# Side-chain edits in a minibinder against ZapA

A lone tyrosine is the only aromatic residue at this site on the bacterial cell division protein ZapA. The remainder is mostly a helical stretch in which leucines and an isoleucine lie among charged side chains. The starting design was a 93-residue helical minibinder.

Target sequence: MSDLLQESTQDDAVEVTIFDRAYRLRRTADPIYLKKVAGIVDERMKLVHGADRTRPAGDLAVLAALQLAHELAEAQSERTQLESRINQRARDLERSLDEKLRELGA

Starting binder sequence: NPKKYLEKIAELAKHLLKAIKKLFKALGLEEDSENFKRAAEKKKKFMEAVEKVKEEDEDGEEEEENEIKVMYMFLDLLDAMENVLDELIKKAR

Computed backbone of the complex, before any changes:
């Protein structure tokens, strides 16, 4: 995914449209996936534009990127919290089981 | 990285259920309680879900959603194992 915006030859490129502009993305993954990712960005830019129709397109891209990054950070935080909860409960159960086994004749 | 975590809790699920089986044996009890049967079935389904996620080639969003679902299945398994432990503590007095 590191070269998504780098221009490429025709056999190496997937063409996408983001906020009414065409971009040629280097084919670093399945074209369907690349078009899906481009669609996510396009949709976000349109939402940001609807909230402030006077912003230049360059500002819309930055604001869309910030909103997407925020959502990613929130999802990562929720996953980390879930892992922490699982780890804590599993350790507590393991400790309880080990204690009872020891009491009975470990 | 995320798939490594699922492998970690799968190994832990095996360890925890094995410890519960040892506790039944130490108490001289048969592994025939409804709580134990429920926990064993939940472990089986959880292990199957882990293997399915490891075998599937999903995109990032679908893969993460499936992994989160499996993590919640492990929480459900922990609940069932805690119920078994509570039962065994009561029977041991």

All structures and binding outcomes described here came from computation, and none was measured in an experiment.

In the starting model, binder helices 1 and 3 lay along the target from R79 to L104. Their nonpolar side chains covered target L82, I86, A90, L93, L97, L101 and L104, while acidic residues paired with target R79 and R89. Binder D59, in a loop, reached the tyrosine, target Y33, and nearby K36. Edits always refer to the binder, and each step was made on, and compared with, the best design so far.

## 1. E82F

E82F left computed binding essentially unchanged and was not kept. In binder helix 3, the glutamate had formed a salt bridge with target R89 and rested against L93. The phenylalanine gave up the charge pair but lay against target R89, D92 and L93. The broader surface contact may have compensated for the missing salt bridge.

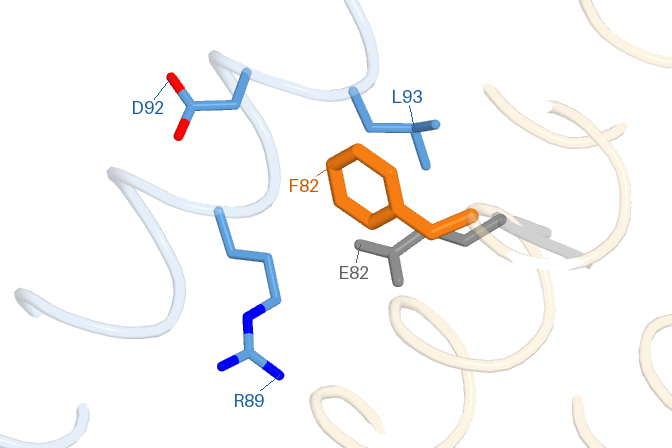
E82F beside target R89, D92 and L93, with the old side chain in gray, the new one in orange and target residues in blue, as in the other close-ups. Each close-up shows one of several predicted models, with close polar atoms joined by dashes; the text goes by what most predictions agree on, which may be fewer bonds.

## 2. L78K

L78K produced a large predicted loss and was discarded. The leucine, midway along the binder's helix 3 contact face, had fitted against target R89 and A90. No reliable bound arrangement was obtained with lysine, so its contacts could not be described. A positive charge would plausibly be unwelcome in a nonpolar patch next to an arginine.

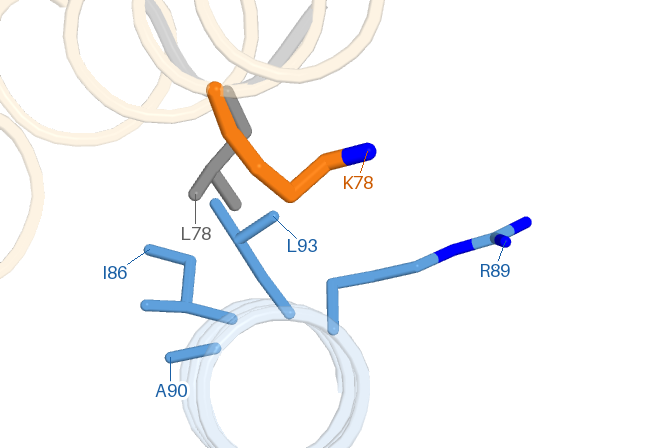
Position of L78K relative to target I86, R89, A90 and L93.

## 3. E61I+Y72H+A92S

With E61I+Y72H+A92S, computed binding went up, and this variant became the best design so far. All three positions lie in binder helix 3. E61 had only grazed target K36 and I40, whereas isoleucine settled against Y33 and K36. Histidine at binder position 72 preserved the tyrosine's contact with target L82. Binder A92 had lacked a consistent partner, but serine made a hydrogen bond to target K100.

Both the nonpolar contact and the hydrogen bond could have helped, although no edit was isolated. All three were carried forward.

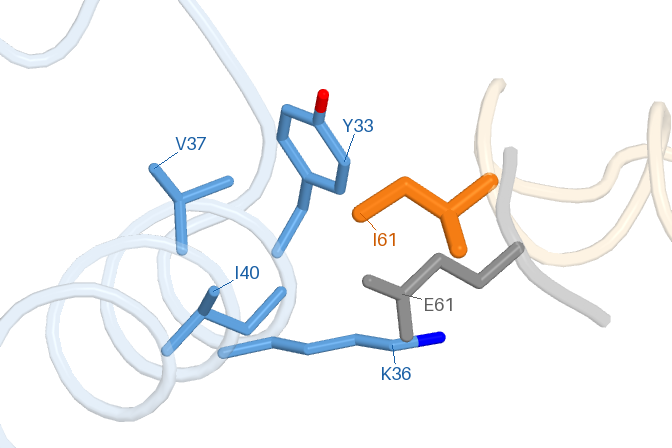
E61I with target Y33, K36, V37 and I40.

## 4. I9L

I9L was predicted to be tolerated, without any advantage, and isoleucine was retained. In binder helix 1, I9 had made only marginal contact with target I86, and leucine sat more fully against it. The two side chains have the same size and similar chemistry, so the adjustment may have been too small to matter.

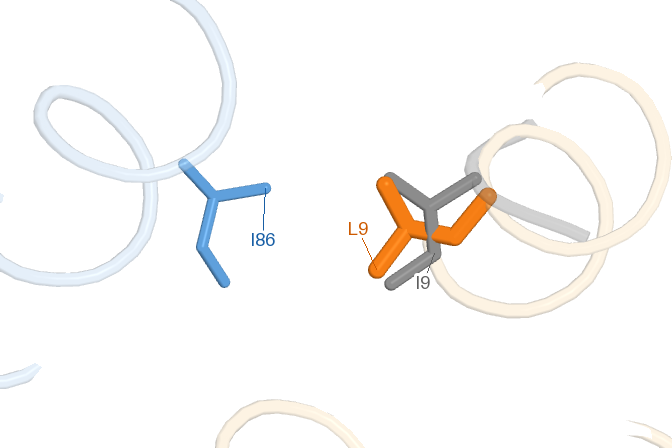
I9L next to target I86.

## 5. K8T+L78Q+E82D

The combination K8T+L78Q+E82D gave a predicted loss and was dropped. In binder helix 1, threonine lost the faint contact that K8 had made with target N87. Glutamine at binder position 78 still touched target R89 and formed a hydrogen bond to the backbone of I86, but no longer covered A90. The shorter aspartate at binder position 82 kept the salt bridge to target R89 while losing L93. Elsewhere, binder L85 parted from target L97.

Thinner nonpolar coverage of the target helix was a likely cause, though it could not be assigned to one edit.

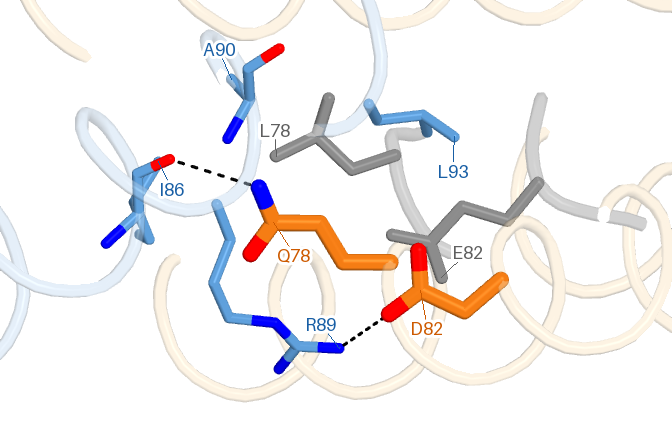
L78Q and E82D with target I86, R89, A90 and L93.

## 6. L78Y

Computed binding went down with L78Y, and the leucine stayed. Where leucine had met target R89 and A90, tyrosine met R89 and L93. The salt bridges from binder D79 and E82 to target R89 both disappeared. The larger ring may have fitted poorly over A90 and disturbed the arginine, at a cost that new contacts elsewhere did not repay.

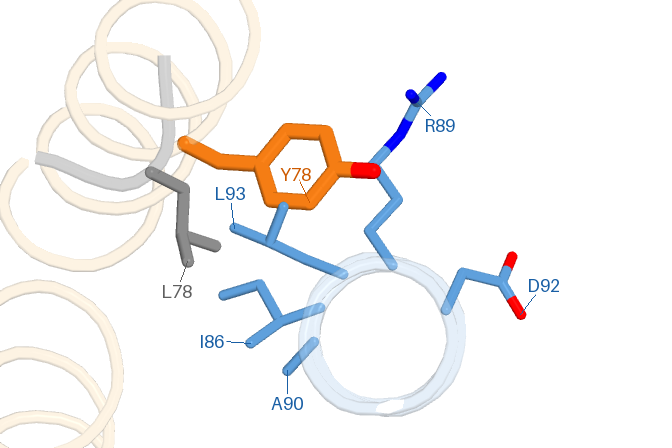
L78Y among target I86, R89, A90, D92 and L93.

## 7. E64A

E64A was predicted to be damaging and was not adopted. The glutamate, early in binder helix 3, had lain along target R79 and formed a salt bridge with it. Alanine made no lasting contact with the target. Binder I68 also lost target R79, and binder I61 lost Y33. The glutamate may therefore have helped to seat this end of the helix in this sequence, in addition to supplying a charge.

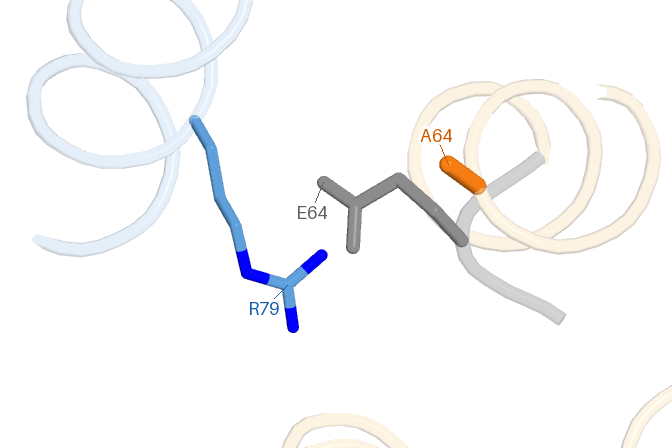
E64A opposite target R79.

## 8. E67A

E67A made little difference to computed binding, and the glutamate was kept. One helical turn from binder E64, E67 had also formed a salt bridge with target R79, which alanine scarcely reached. Contacts shifted nearby, with binder E58 replacing D59 as a partner of target K36 and binder I61 leaving target Y33. Binder E64 remained available to the arginine, which may explain why this second acid was dispensable.

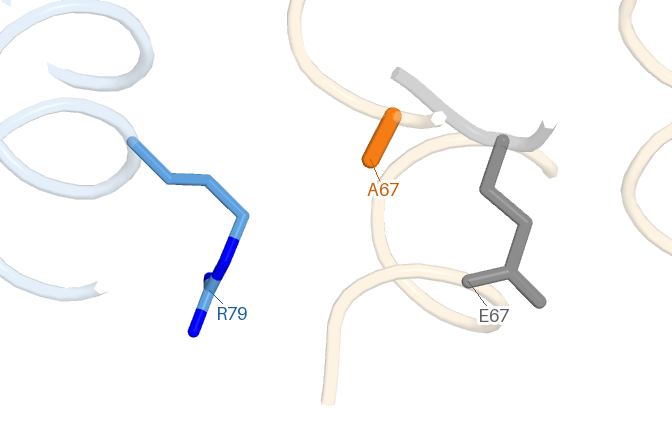
E67A opposite target R79.

## 9. K8H+L23D+M71N

For K8H+L23D+M71N, computed binding went down sharply, and none of the edits was kept. Histidine at binder position 8 turned a faint contact with target N87 into a hydrogen bond. In binder helix 1, L23 had touched target K100 and L101, but aspartate retained only L101. In helix 3, M71 had spanned target L82, E83 and I86, and asparagine lost E83. Binder Y5 also lost its hydrogen bonds to target N87 and the E83 backbone, while binder E67 came close to the similarly charged target E83.

Placing polar groups against nonpolar target residues at two separate positions probably outweighed the new hydrogen bond, but the individual effects were unresolved.

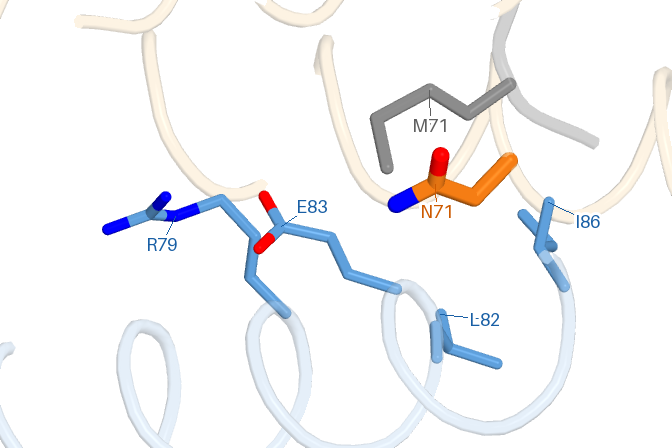
M71N with target R79, L82, E83 and I86.

## 10. I61M

I61M brought neither a predicted gain nor a predicted loss, so isoleucine remained. Methionine preserved the contacts with target Y33 and K36 and extended to I40. Either nonpolar side chain appeared to suit this patch, and the extra reach had no evident value.

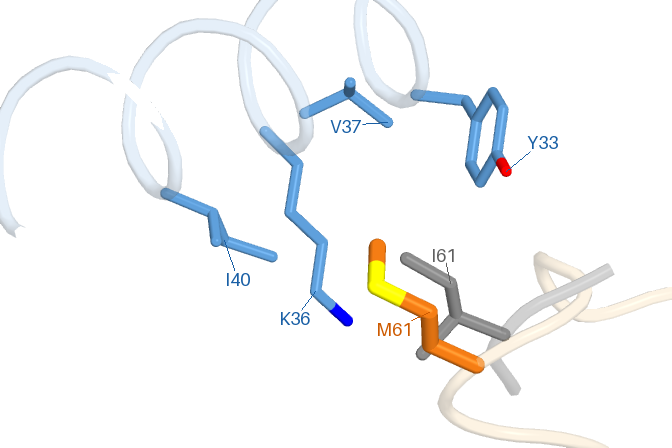
I61M with target Y33, K36, V37 and I40.

## 11. L23W

L23W resulted in a predicted loss and was set aside. Leucine had contacted target K100 and L101, and tryptophan added L97 and L104. However, neighbouring binder K22 lost target L101. At the far end of the interface, binder D59 lost its salt bridge to target K36 and binder I61 left Y33. The bulky ring may have shifted the binder's overall seating, although the contacts did not establish the cause.

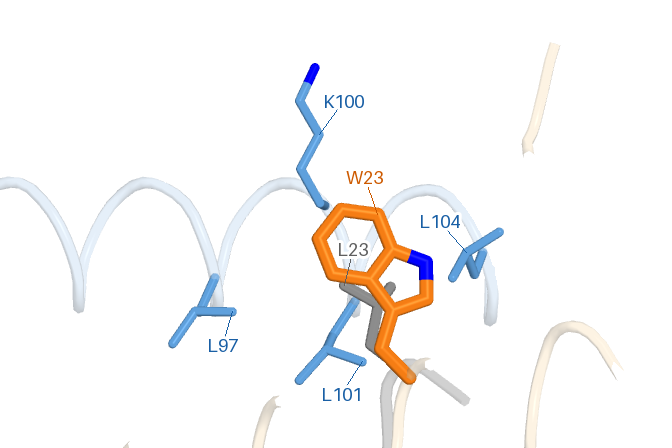
L23W against target L97, K100, L101 and L104.

## 12. Y5F+E64S+I68T

Together, Y5F+E64S+I68T were predicted to be tolerated, but did not displace the best design so far. In binder helix 1, Y5 had rested against target E83 and N87, with hydrogen bonds to N87 and the E83 backbone. Phenylalanine lost those bonds and lay against target E83 and I86. Serine at binder position 64 only brushed target R79, with no salt bridge. Binder I68 had covered target R79 and L82, whereas threonine just reached L82.

New contacts may have compensated: binder K8 made a hydrogen bond to target N87, binder M71 reached target R79, and binder F74 reached target A90. Given the predicted loss with E64A, the need for that glutamate appeared to depend on its replacement or the surrounding sequence.

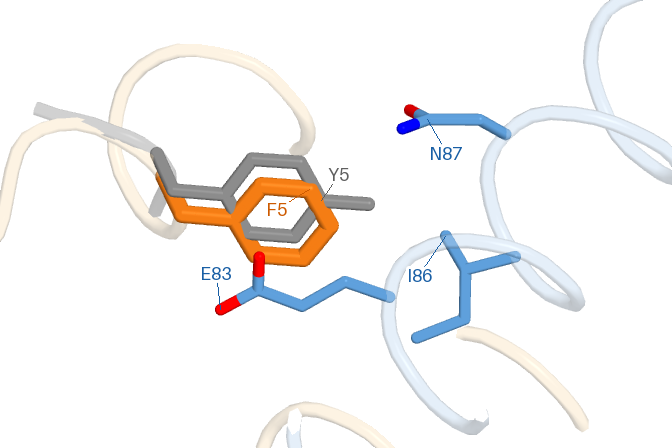
Y5F, from the combined variant, with target E83, I86 and N87.

## 13. Y5F

Y5F alone left computed binding about level and was not carried forward. The ring again exchanged the tyrosine's hydrogen bonds and its contact with target N87 for contact with I86, while staying against E83. Binder K8 again bonded to target N87, and binder F74 met target A90. The hydroxyl thus seemed dispensable, perhaps because the lysine took over part of its role.

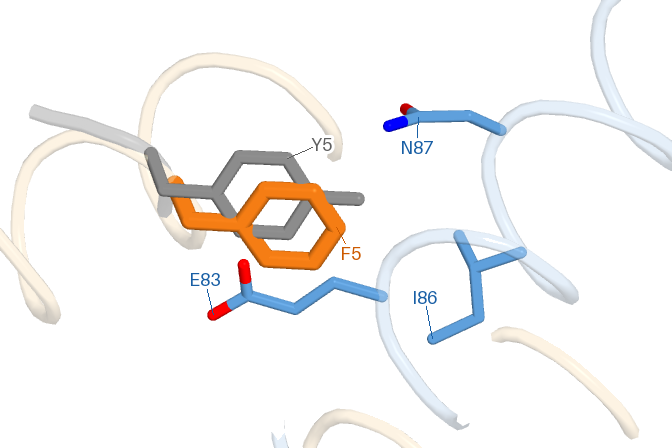
Y5F as a single edit, with target E83, I86 and N87.

## 14. A26W+I61L+L75F

A26W+I61L+L75F was predicted to be damaging, and the set was dropped. Near the end of binder helix 1, tryptophan extended the alanine's contact with target L104 to G105 and A106. Leucine at binder position 61 moved from target Y33 and K36 to target E71 and L72. In binder helix 3, L75 had rested on target I86, while phenylalanine spread across target L82, R85, I86 and R89. The salt bridges from binder D59 to target K36 and from binder E67 to target R79 were lost, although other binder acids engaged K36.

The two larger rings touched more of the target but may have compromised the fit. No single edit could be held responsible.

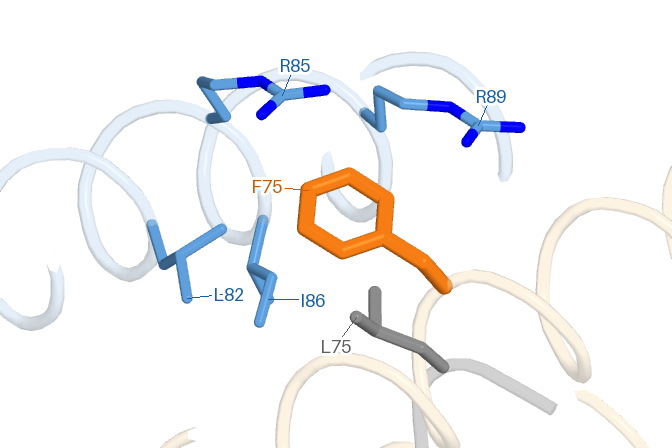
L75F with target L82, R85, I86 and R89.

## 15. G60P

G60P gave a predicted gain and was carried forward into the new best design so far. At the start of binder helix 3, glycine had hardly touched target Y33. Proline lay against the tyrosine, and binder E62 gained a salt bridge to target K36.

Proline offers a nonpolar ring that suits an aromatic partner, and its restricted backbone is often well accommodated at the beginning of a helix. Either property could have contributed. The E62 salt bridge had also appeared in variants with predicted losses, so it was unlikely to be the whole explanation.

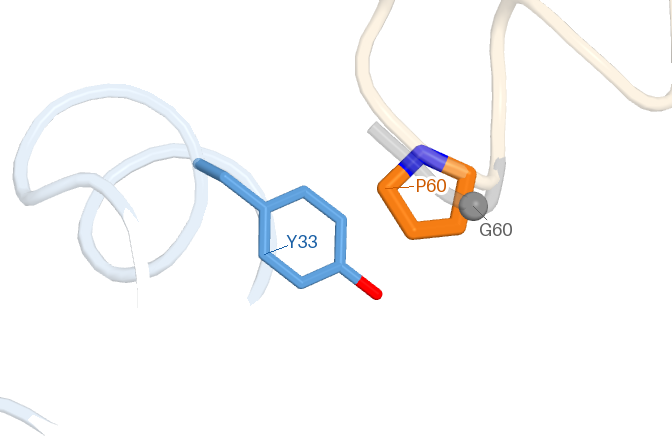
G60P beside target Y33.

## 16. E64D+L78F+I89M

A large predicted loss followed E64D+L78F+I89M, which was discarded. Aspartate at binder position 64 kept the salt bridge to target R79 but lost the glutamate's close side-chain fit. Phenylalanine at binder position 78 retained target R89 and A90 and added L93, which binder E82 ceased to touch. Late in binder helix 3, I89 had no consistent partner, while methionine reached target K100.

These modest contact changes did not explain the size of the loss. Crowding at binder position 78 would be consistent with the L78Y result, but phenylalanine was not tested alone.

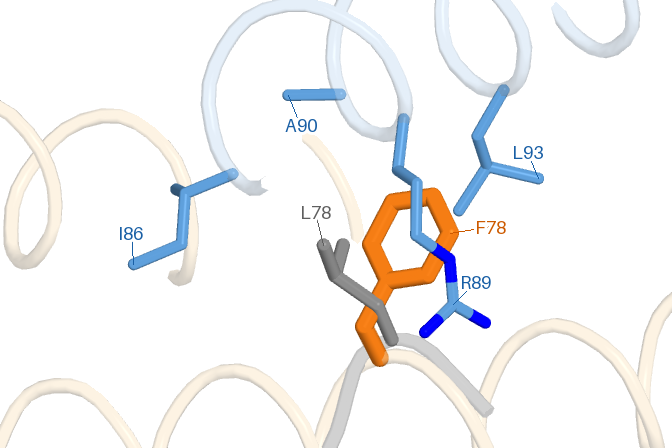
L78F with target I86, R89, A90 and L93.

## 17. M71L

With M71L, computed binding went down, and methionine was retained. Leucine preserved the contacts with target L82 and I86 but lost E83, as asparagine had in step 9. Farther away, binder D59 lost target Y33 and K36, and binder I61 shifted off Y33 while gaining I40. The longer, unbranched methionine may have fitted this surface in a way that nonpolar character alone could not reproduce.

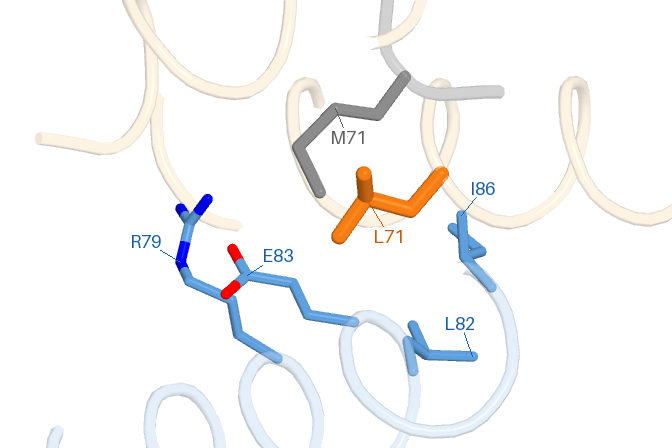
M71L with target R79, L82, E83 and I86.

## 18. P2N

P2N had no appreciable effect on computed binding and was not kept. At the beginning of binder helix 1, proline had been only just in contact with target R79. Asparagine lay closer against it but formed no hydrogen bond. This peripheral position probably contributed little with either residue.

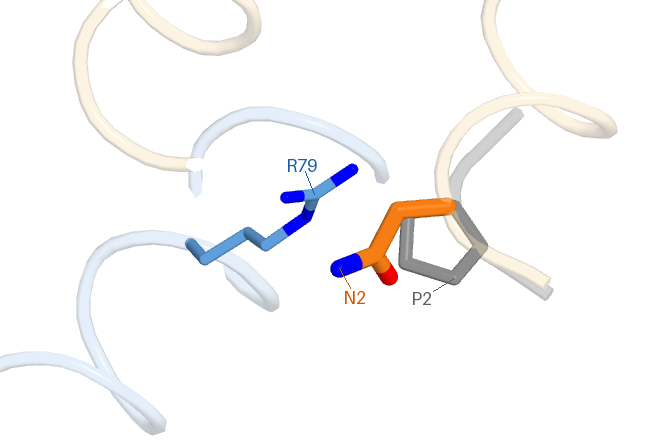
P2N near target R79.

## The final design

The best design overall came from step 15 and carried G60P+E61I+Y72H+A92S. It showed a large predicted gain over the starting design, and its interface was modelled with confidence.

Final binder sequence: NPKKYLEKIAELAKHLLKAIKKLFKALGLEEDSENFKRAAEKKKKFMEAVEKVKEEDEDPIEEEENEIKVMHMFLDLLDAMENVLDELIKKSR

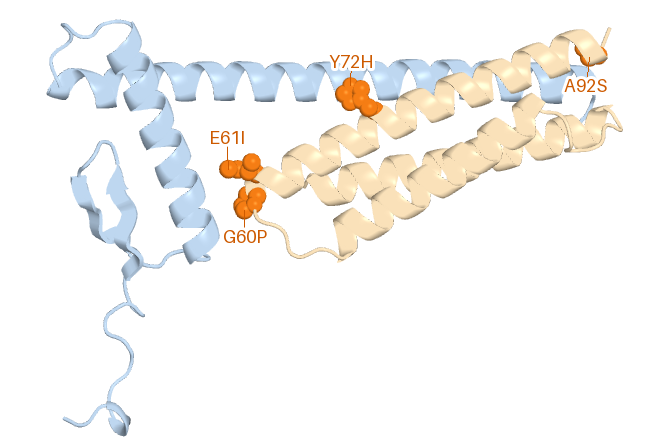
The whole final complex, with the target in pale blue, the binder in pale orange and the side chains that differ from the start as orange spheres.

## What the predictions favor for this target

The predictions favored closely fitted nonpolar side chains along the target helix. Leucine was preferred at binder position 78, against target R89 and A90, where every variant with a charged, polar or aromatic replacement gave a predicted loss. Methionine was preferred at binder position 71, across target L82, E83 and I86, and leucine at position 23, against target K100 and L101. Binder L16, A19, I20, L27, F74, M81 and L85 completed this surface in the model but were never edited.

At target Y33, the predictions favored proline at binder position 60, with isoleucine or methionine serving equally at 61. Binder H72 and S92, the latter bonded to target K100, belonged to an advantageous combination, though their separate value remained unknown.

Acidic binder residues complemented target K36, R79 and R89. Glutamate was the safest choice at binder position 64, although serine was tolerated in one combination. The salt bridges from binder E67 and E82 and the hydroxyl of binder Y5 could each be given up without a predicted cost.

The predictions argued against putting charged or polar groups into the nonpolar core, and against enlarging well-fitted leucines into aromatic rings, even when the larger side chain touched more of the target.